Grh1, or GRASP65 homolog protein 1, is a protein of Saccharomyces cerevisiae, and the target here is its GRASP-type PDZ domain. The site spans several strands and their neighbouring loops, and the binder is an antibody Fv.

Target sequence: SGLRIVWVDEMQFQLQSFFDYIVGFNDDPVPVVSNQHGFSYPDYRRITSIFNEHCGRTLKVNIWSAKGGTFRDEYISIISKESDDLDDVSLNHDERRPSSGEAHQFQALGFKVQWTPL

Starting design: VH: QVQLVQSGAEVKKPGASVKVSCKASGYTFNYNAINWVRQAPGQGLEWMGWILPGFDFANYAQKVQGRVTMTADTSTSTAYMDLRSLRSDDTAVYYCARDDGDLGGITFYVWGQGTTVTVSS VL: DIVMTQTPLSLSVTPGQPASISCKSSQSLEDYDGDIYLYWYLQKPGQPPQLLIYKVSNRASGVPDRFSGSGSGTDFTLKISRVEAEDVGIYYCMQSFGLQPTFGQGTKVEIK

A model of the two together, with the target as the first chain:
Amino acid sequence: SGLRIVWVDEMQFQLQSFFDYIVGFNDDPVPVVSNQHGFSYPDYRRITSIFNEHCGRTLKVNIWSAKGGTFRDEYISIISKESDDLDDVSLNHDERRPSSGEAHQFQALGFKVQWTPL
Amino acid sequence: QVQLVQSGAEVKKPGASVKVSCKASGYTFNYNAINWVRQAPGQGLEWMGWILPGFDFANYAQKVQGRVTMTADTSTSTAYMDLRSLRSDDTAVYYCARDDGDLGGITFYVWGQGTTVTVSS
Amino acid sequence: DIVMTQTPLSLSVTPGQPASISCKSSQSLEDYDGDIYLYWYLQKPGQPPQLLIYKVSNRASGVPDRFSGSGSGTDFTLKISRVEAEDVGIYYCMQSFGLQPTFGQGTKVEIK
């Protein structure tokens, strides 16, 4: 599974929806948590914290693009804080096999992601 | 100079597992996916999957999904392909190949020398 | 899964004569930016495959100009203007438009 970008605001020209996958932040893998069956899902609380810790600065985002299978780094300016009031549904998945998660929106940054089986 | 050097030939019985290694040199290992491609005797090329080292991010061909695990050890710049529950039709030469992103798209410019795996009773 | 179909599967060519290999895909390989993810490889006897052509028509480094690629939509062609002895081997087309790259069956080229 991977953290797929599924929508971008028009002003987010560094990201390409449906082709780009976020694979890490500052060269560290995307934070994950495991459900009771051993499948991993994104730790959106930790991801939001990473964004908010970089408010007023840039964050290195490690990207893999399905458009040709290429790797690149994007430096994204974090201008305002994301909400940390997260829905617990994404953290309590009872899946027994890999599946797509619910899309998650980063409101201030202007994009949505979805944990996607490859 | 970019180089991929694979482990030696293996002979296995049906039901066993095989783990093939692919040691990379001459570039920054974490920046390029390592792909695995196999070729059965007298047959064409069959893509098996790729691993992006350092990020635990992999994609497997549907035909081998559930039987294959691709891993990478960034401290030794070595990729591994572990194929389990071997069958006679897994007999093939197994290649690793680096995805060369500079040419746009999954492009296999650098290949390992190949590892022959024979599965026989 | 994108199916790649090559014709012919075997080709016997007099040295110095042209050769042409067709590759057809089960769907378009073009993204919305106009890039086309079609590639050609040559596997010489006893060797791993080597890249010949990337993105339809671009020759890889060191590939002689007698090799040319063309095509659009779902129909692609590799041409060798004058076949030489060193061109013997199996030619494969490959797509990487989908998440899972797939190869054609291969075309064996021999000198007669």

Numbering runs sequentially along each chain and follows no antibody scheme. All structures and outcomes are computed predictions, and none has been confirmed by experiment.

The target's strands present a hydrophobic surface of Y21, V23, W64 and F71, beside a loop spanning A66 to G69. In the starting design, heavy Y31, W50, L52, F55 and F57 and light L99 cover this surface, while light D31 and D33 pair with target K67. Each variant is built on and compared with the best design so far, called the template.

## Variant 1: heavy 31, 58 and 105

Together, heavy Y31K, A58V and G105Q outperform the starting design in silico, giving a new template. In CDR-H1, K31 keeps the tyrosine's contact with target F71 and adds salt bridges to target D27 and D73, despite the like charge of nearby K60. Heavy 58 and 105 only graze the target, before and after. Charge pairing may explain the gain, but no swap is isolated here.

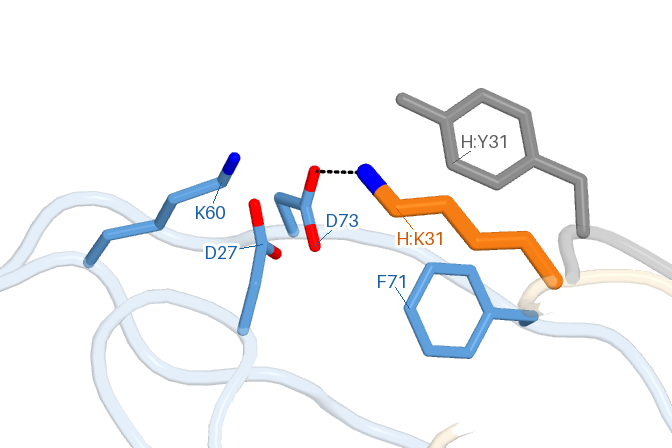
Heavy Y31K, with the old side chain in gray, the new in orange, and target D27, K60, F71 and D73 in blue. Throughout, dashed lines are the polar contacts of just the one model drawn; the text follows the consensus of the predictions, so the two can differ.

## Variant 2: light 56

Light V56G ranks far worse. This CDR-L2 valine has no stable contact with the target, yet the variant cannot be placed reliably. The contacts offer no explanation, though glycine might loosen the loop.

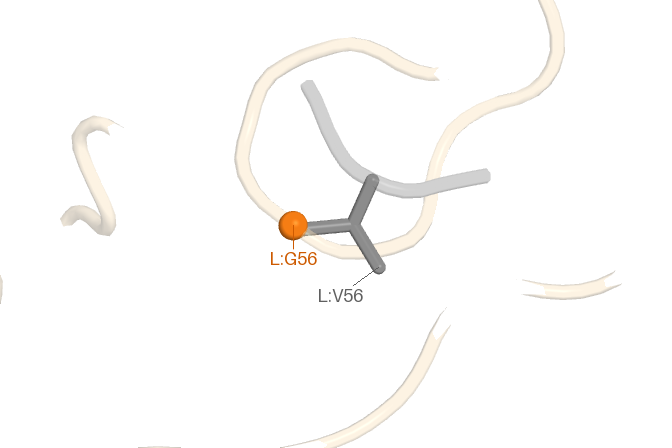
Light V56G, with no target residue near enough to draw.

## Variant 3: heavy 33

Heavy A33L comes out slightly ahead in the prediction and is carried forward. The CDR-H1 alanine makes no consistent contact, whereas leucine reaches target W64, probably filling space beside the indole ring. Heavy Q105 also settles against target G68.

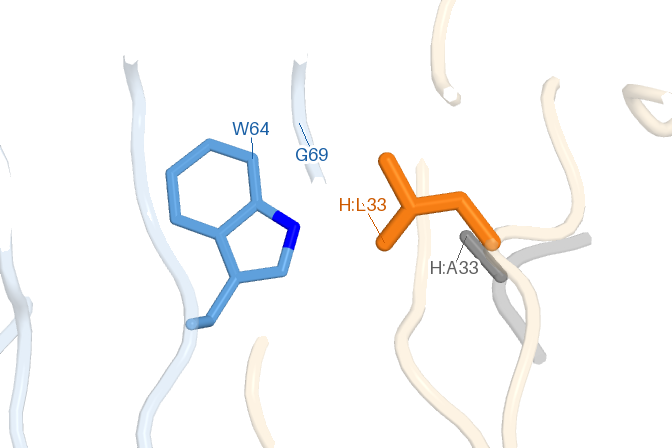
Heavy A33L beside target W64 and G69.

## Variant 4: heavy 59

With heavy N59Y, the design ranks lower. Either side chain at this CDR-H2 position rests against target L118, so the ring adds bulk without a new partner. Heavy I106 gains a backbone hydrogen bond to target G68 while heavy Q105 loses its packing there, an exchange that does not clearly explain the decline.

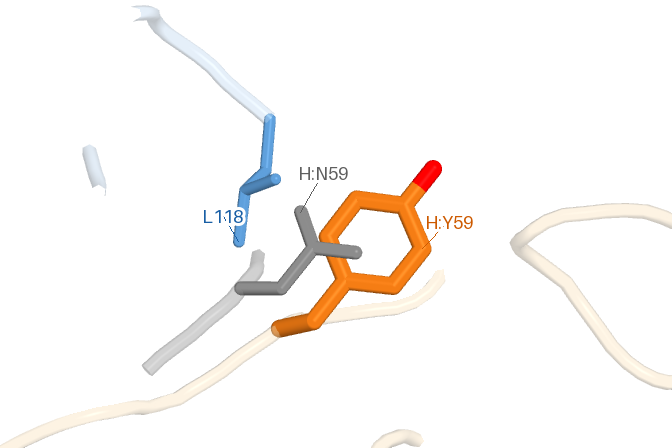
Heavy N59Y beside target L118.

## Variant 5: heavy 31

Heavy K31I is predicted to bind far worse. In the current template the lysine lies against target F71, while the isoleucine variant has no dependable pose. Since tyrosine also makes this contact, lost charge alone seems insufficient, and the short, β-branched shape may fit poorly.

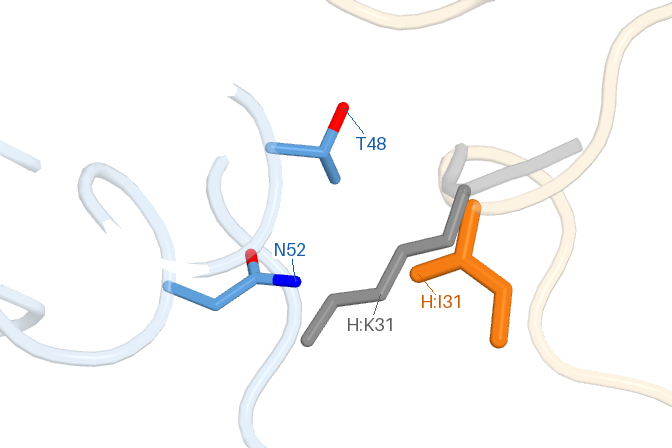
Heavy K31I, with the old binder laid onto the new pose and target T48 and N52 drawn.

## Variant 6: heavy 52

Heavy L52Y underperforms by a wide margin in silico. The CDR-H2 leucine nestles among target V23, W64 and F71, and with tyrosine the placement of the antibody becomes uncertain. That hydrophobic space is probably too tight for a ring bearing a hydroxyl.

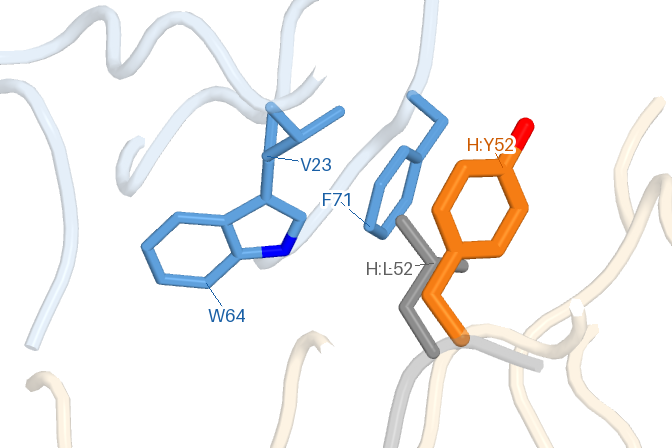
Heavy L52Y with target V23, W64 and F71.

## Variant 7: light 98

Light G98S ranks higher and joins the template. Neither residue at this CDR-L3 position contacts the target consistently, but CDR-H3 changes its contacts. Heavy Q105 trades packing against target G68 for a hydrogen bond to W64 and a backbone hydrogen bond with G69, and heavy I106 now meets W64. The serine seems to act indirectly, perhaps by positioning that loop.

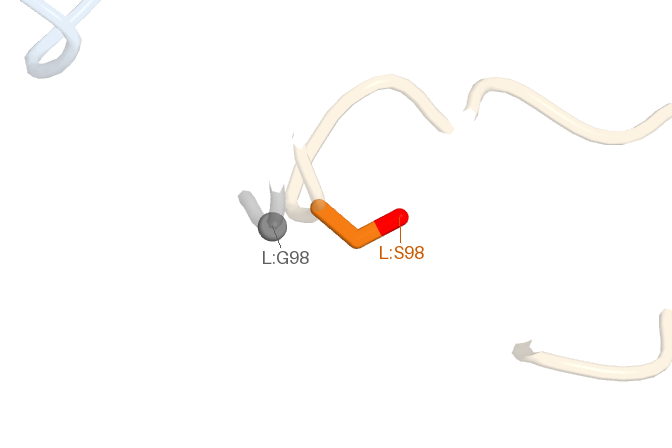
Light G98S, with no target residue within drawing range.

## Variant 8: heavy 105

The reversion heavy Q105G comes out behind in the prediction. The glutamine's hydrogen bonds to target W64 and G69 give way to a backbone bond with K67, and heavy K31 loses its contacts with target D27 and F71. This isolates one swap from the first variant and supports glutamine, at least in the present template.

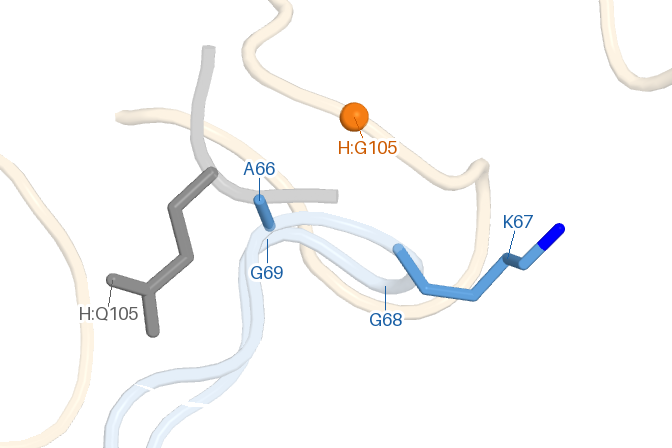
Heavy Q105G near target A66, K67, G68 and G69, with the old binder laid onto the new pose.

## Variant 9: light 99

Light L99K ranks far lower. The CDR-L3 leucine sits against target W64 and A66, whereas lysine only brushes Y21, A66 and L118. Heavy L33 and L52 also lose their packing against target W64 and V23, respectively. A charge appears ill suited to this nonpolar patch.

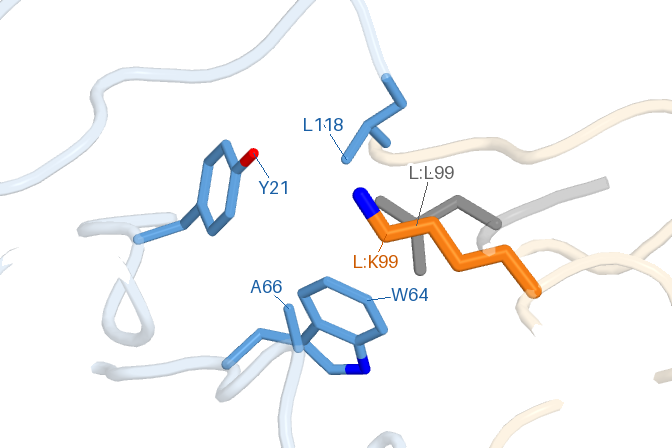
Light L99K with target Y21, W64, A66 and L118.

## Variant 10: heavy 106

Heavy I106M underperforms the template in silico. The CDR-H3 isoleucine touches target W64, but methionine finds no lasting contact, and heavy K31 loses its salt bridges. A compact, branched side chain may hold this position better than a flexible one.

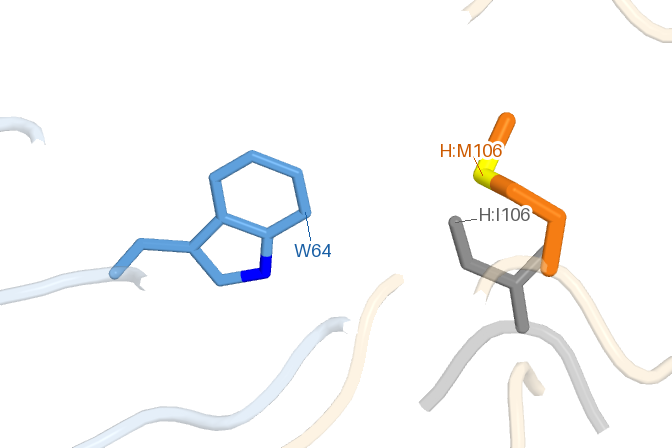
Heavy I106M with target W64.

## Variant 11: heavy 104

Heavy G104N leaves the ranking about the same and is not kept. In CDR-H3, glycine skims target G68 and G69, while asparagine lies against G68 and T70. Closer contact with this stretch brings no evident benefit.

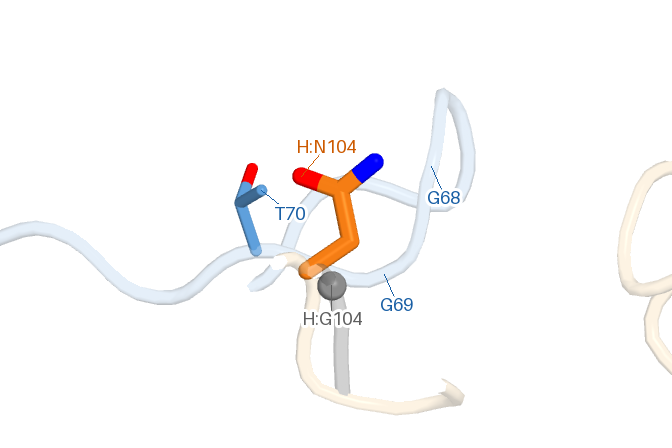
Heavy G104N beside target G68, G69 and T70.

## Variant 12: heavy 57 and 105, light 37

The combination of heavy F57Y, heavy Q105V and light Y37T ranks far worse. In the template, heavy F57 contacts target Y21, V23, W64 and L118, heavy Q105 bonds to W64 and G69, and light Y37 covers G68. The variant yields no trustworthy pose. A hydroxyl in hydrophobic surroundings or the loss of the glutamine amide could be responsible, but the effects are not separated.

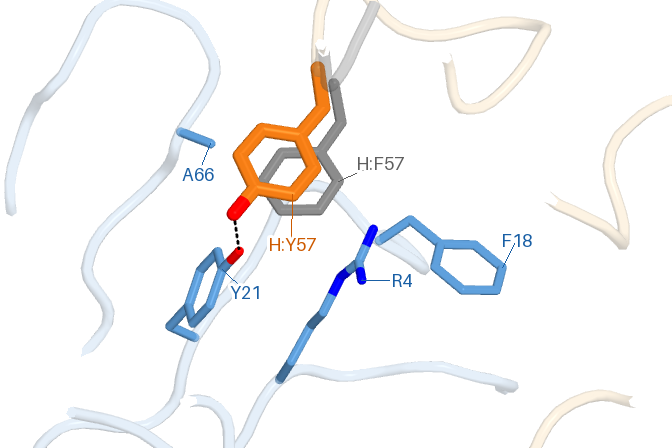
Heavy F57Y, with the old binder laid onto the new pose and target R4, F18, Y21 and A66 drawn.

## Variant 13: light 37

Alone, light Y37T ranks about level with the template, which stays unchanged. The smaller CDR-L1 residue gives up the contact with target G68 at little apparent cost. The preceding decline therefore probably involves one or both heavy swaps.

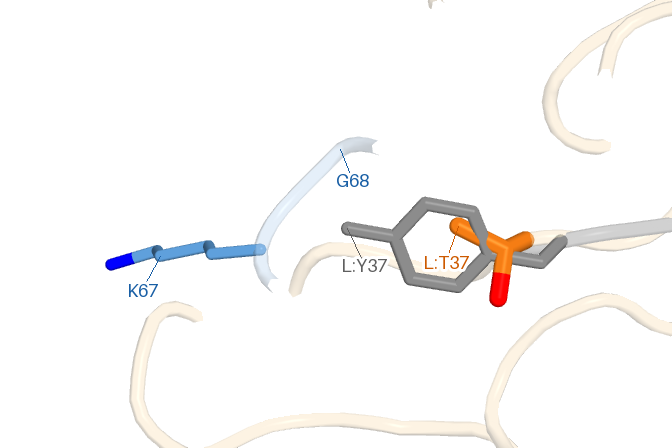
Light Y37T with target K67 and G68.

## Variant 14: light 32

Light Y32M is predicted to bind about as well as the template and is not adopted. Methionine preserves this CDR-L1 position's packing against target F19 but loses the hydrogen bond to Q16, suggesting that the bond contributes little.

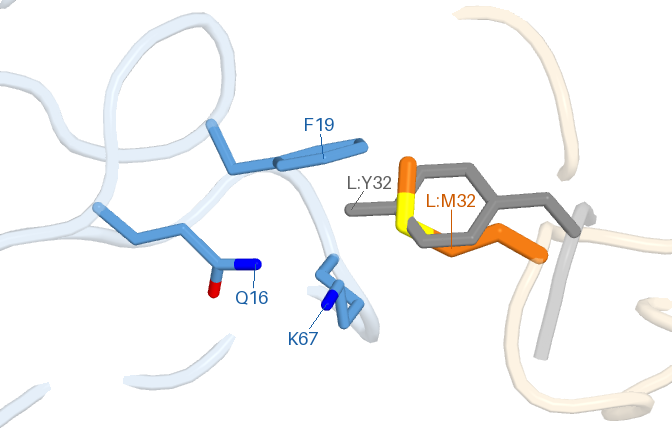
Light Y32M with target Q16, F19 and K67.

## Variant 15: heavy 31 and 56, light 99

Heavy K31Y, heavy D56R and light L99I together come out far behind in the prediction. Heavy Y31 still touches target F71 but lacks the salt bridges to D27 and D73. Heavy 56 only grazes target P29 with either charge, and light I99 retains contact with target W64 and A66 while adding L118. Heavy Q105 also loses its hydrogen bond to target W64. The lost polar contacts are plausible causes, though no single swap can be blamed.

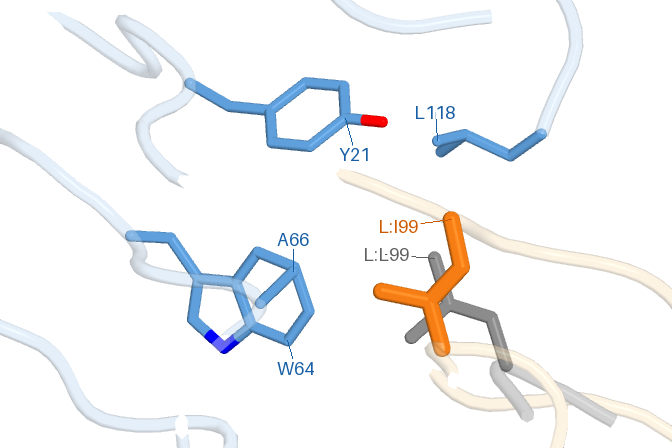
Light L99I with target Y21, W64, A66 and L118.

## The resulting design and the target's preferences

The best design is variant 7, which carries heavy Y31K, A33L, A58V and G105Q and light G98S. It ranks far better than the start, and its interface is predicted with confidence.

Final design: VH: QVQLVQSGAEVKKPGASVKVSCKASGYTFNKNLINWVRQAPGQGLEWMGWILPGFDFVNYAQKVQGRVTMTADTSTSTAYMDLRSLRSDDTAVYYCARDDGDLGQITFYVWGQGTTVTVSS VL: DIVMTQTPLSLSVTPGQPASISCKSSQSLEDYDGDIYLYWYLQKPGQPPQLLIYKVSNRASGVPDRFSGSGSGTDFTLKISRVEAEDVGIYYCMQSFSLQPTFGQGTKVEIK

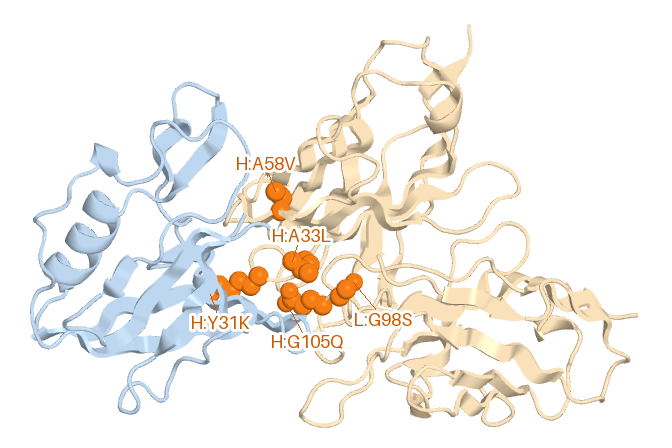
The final complex, with the target in pale blue, the binder in pale orange, and side chains that differ from the start as orange spheres.

The predictions favor closely fitted hydrophobic cover of target V23, W64 and F71, supplied by aromatic heavy W50, F55 and F57 and by aliphatic heavy L33, L52 and I106 and light L99. Around this core, they favor glutamine at heavy 105 for hydrogen bonding and serine at light 98, apparently as indirect support. Lysine at heavy 31 suits target D27 and D73, although its advantage over tyrosine is never isolated. Heavy 104 and light 32 and 37 tolerate the swaps tried.

The predictions argue against tyrosine at heavy 52 or 59, lysine at light 99, isoleucine at heavy 31, methionine at heavy 106, and glycine at heavy 105 or light 56. Overall, they favor nonpolar side chains of matching size and shape around target W64, bordered by polar ones that can reach a partner.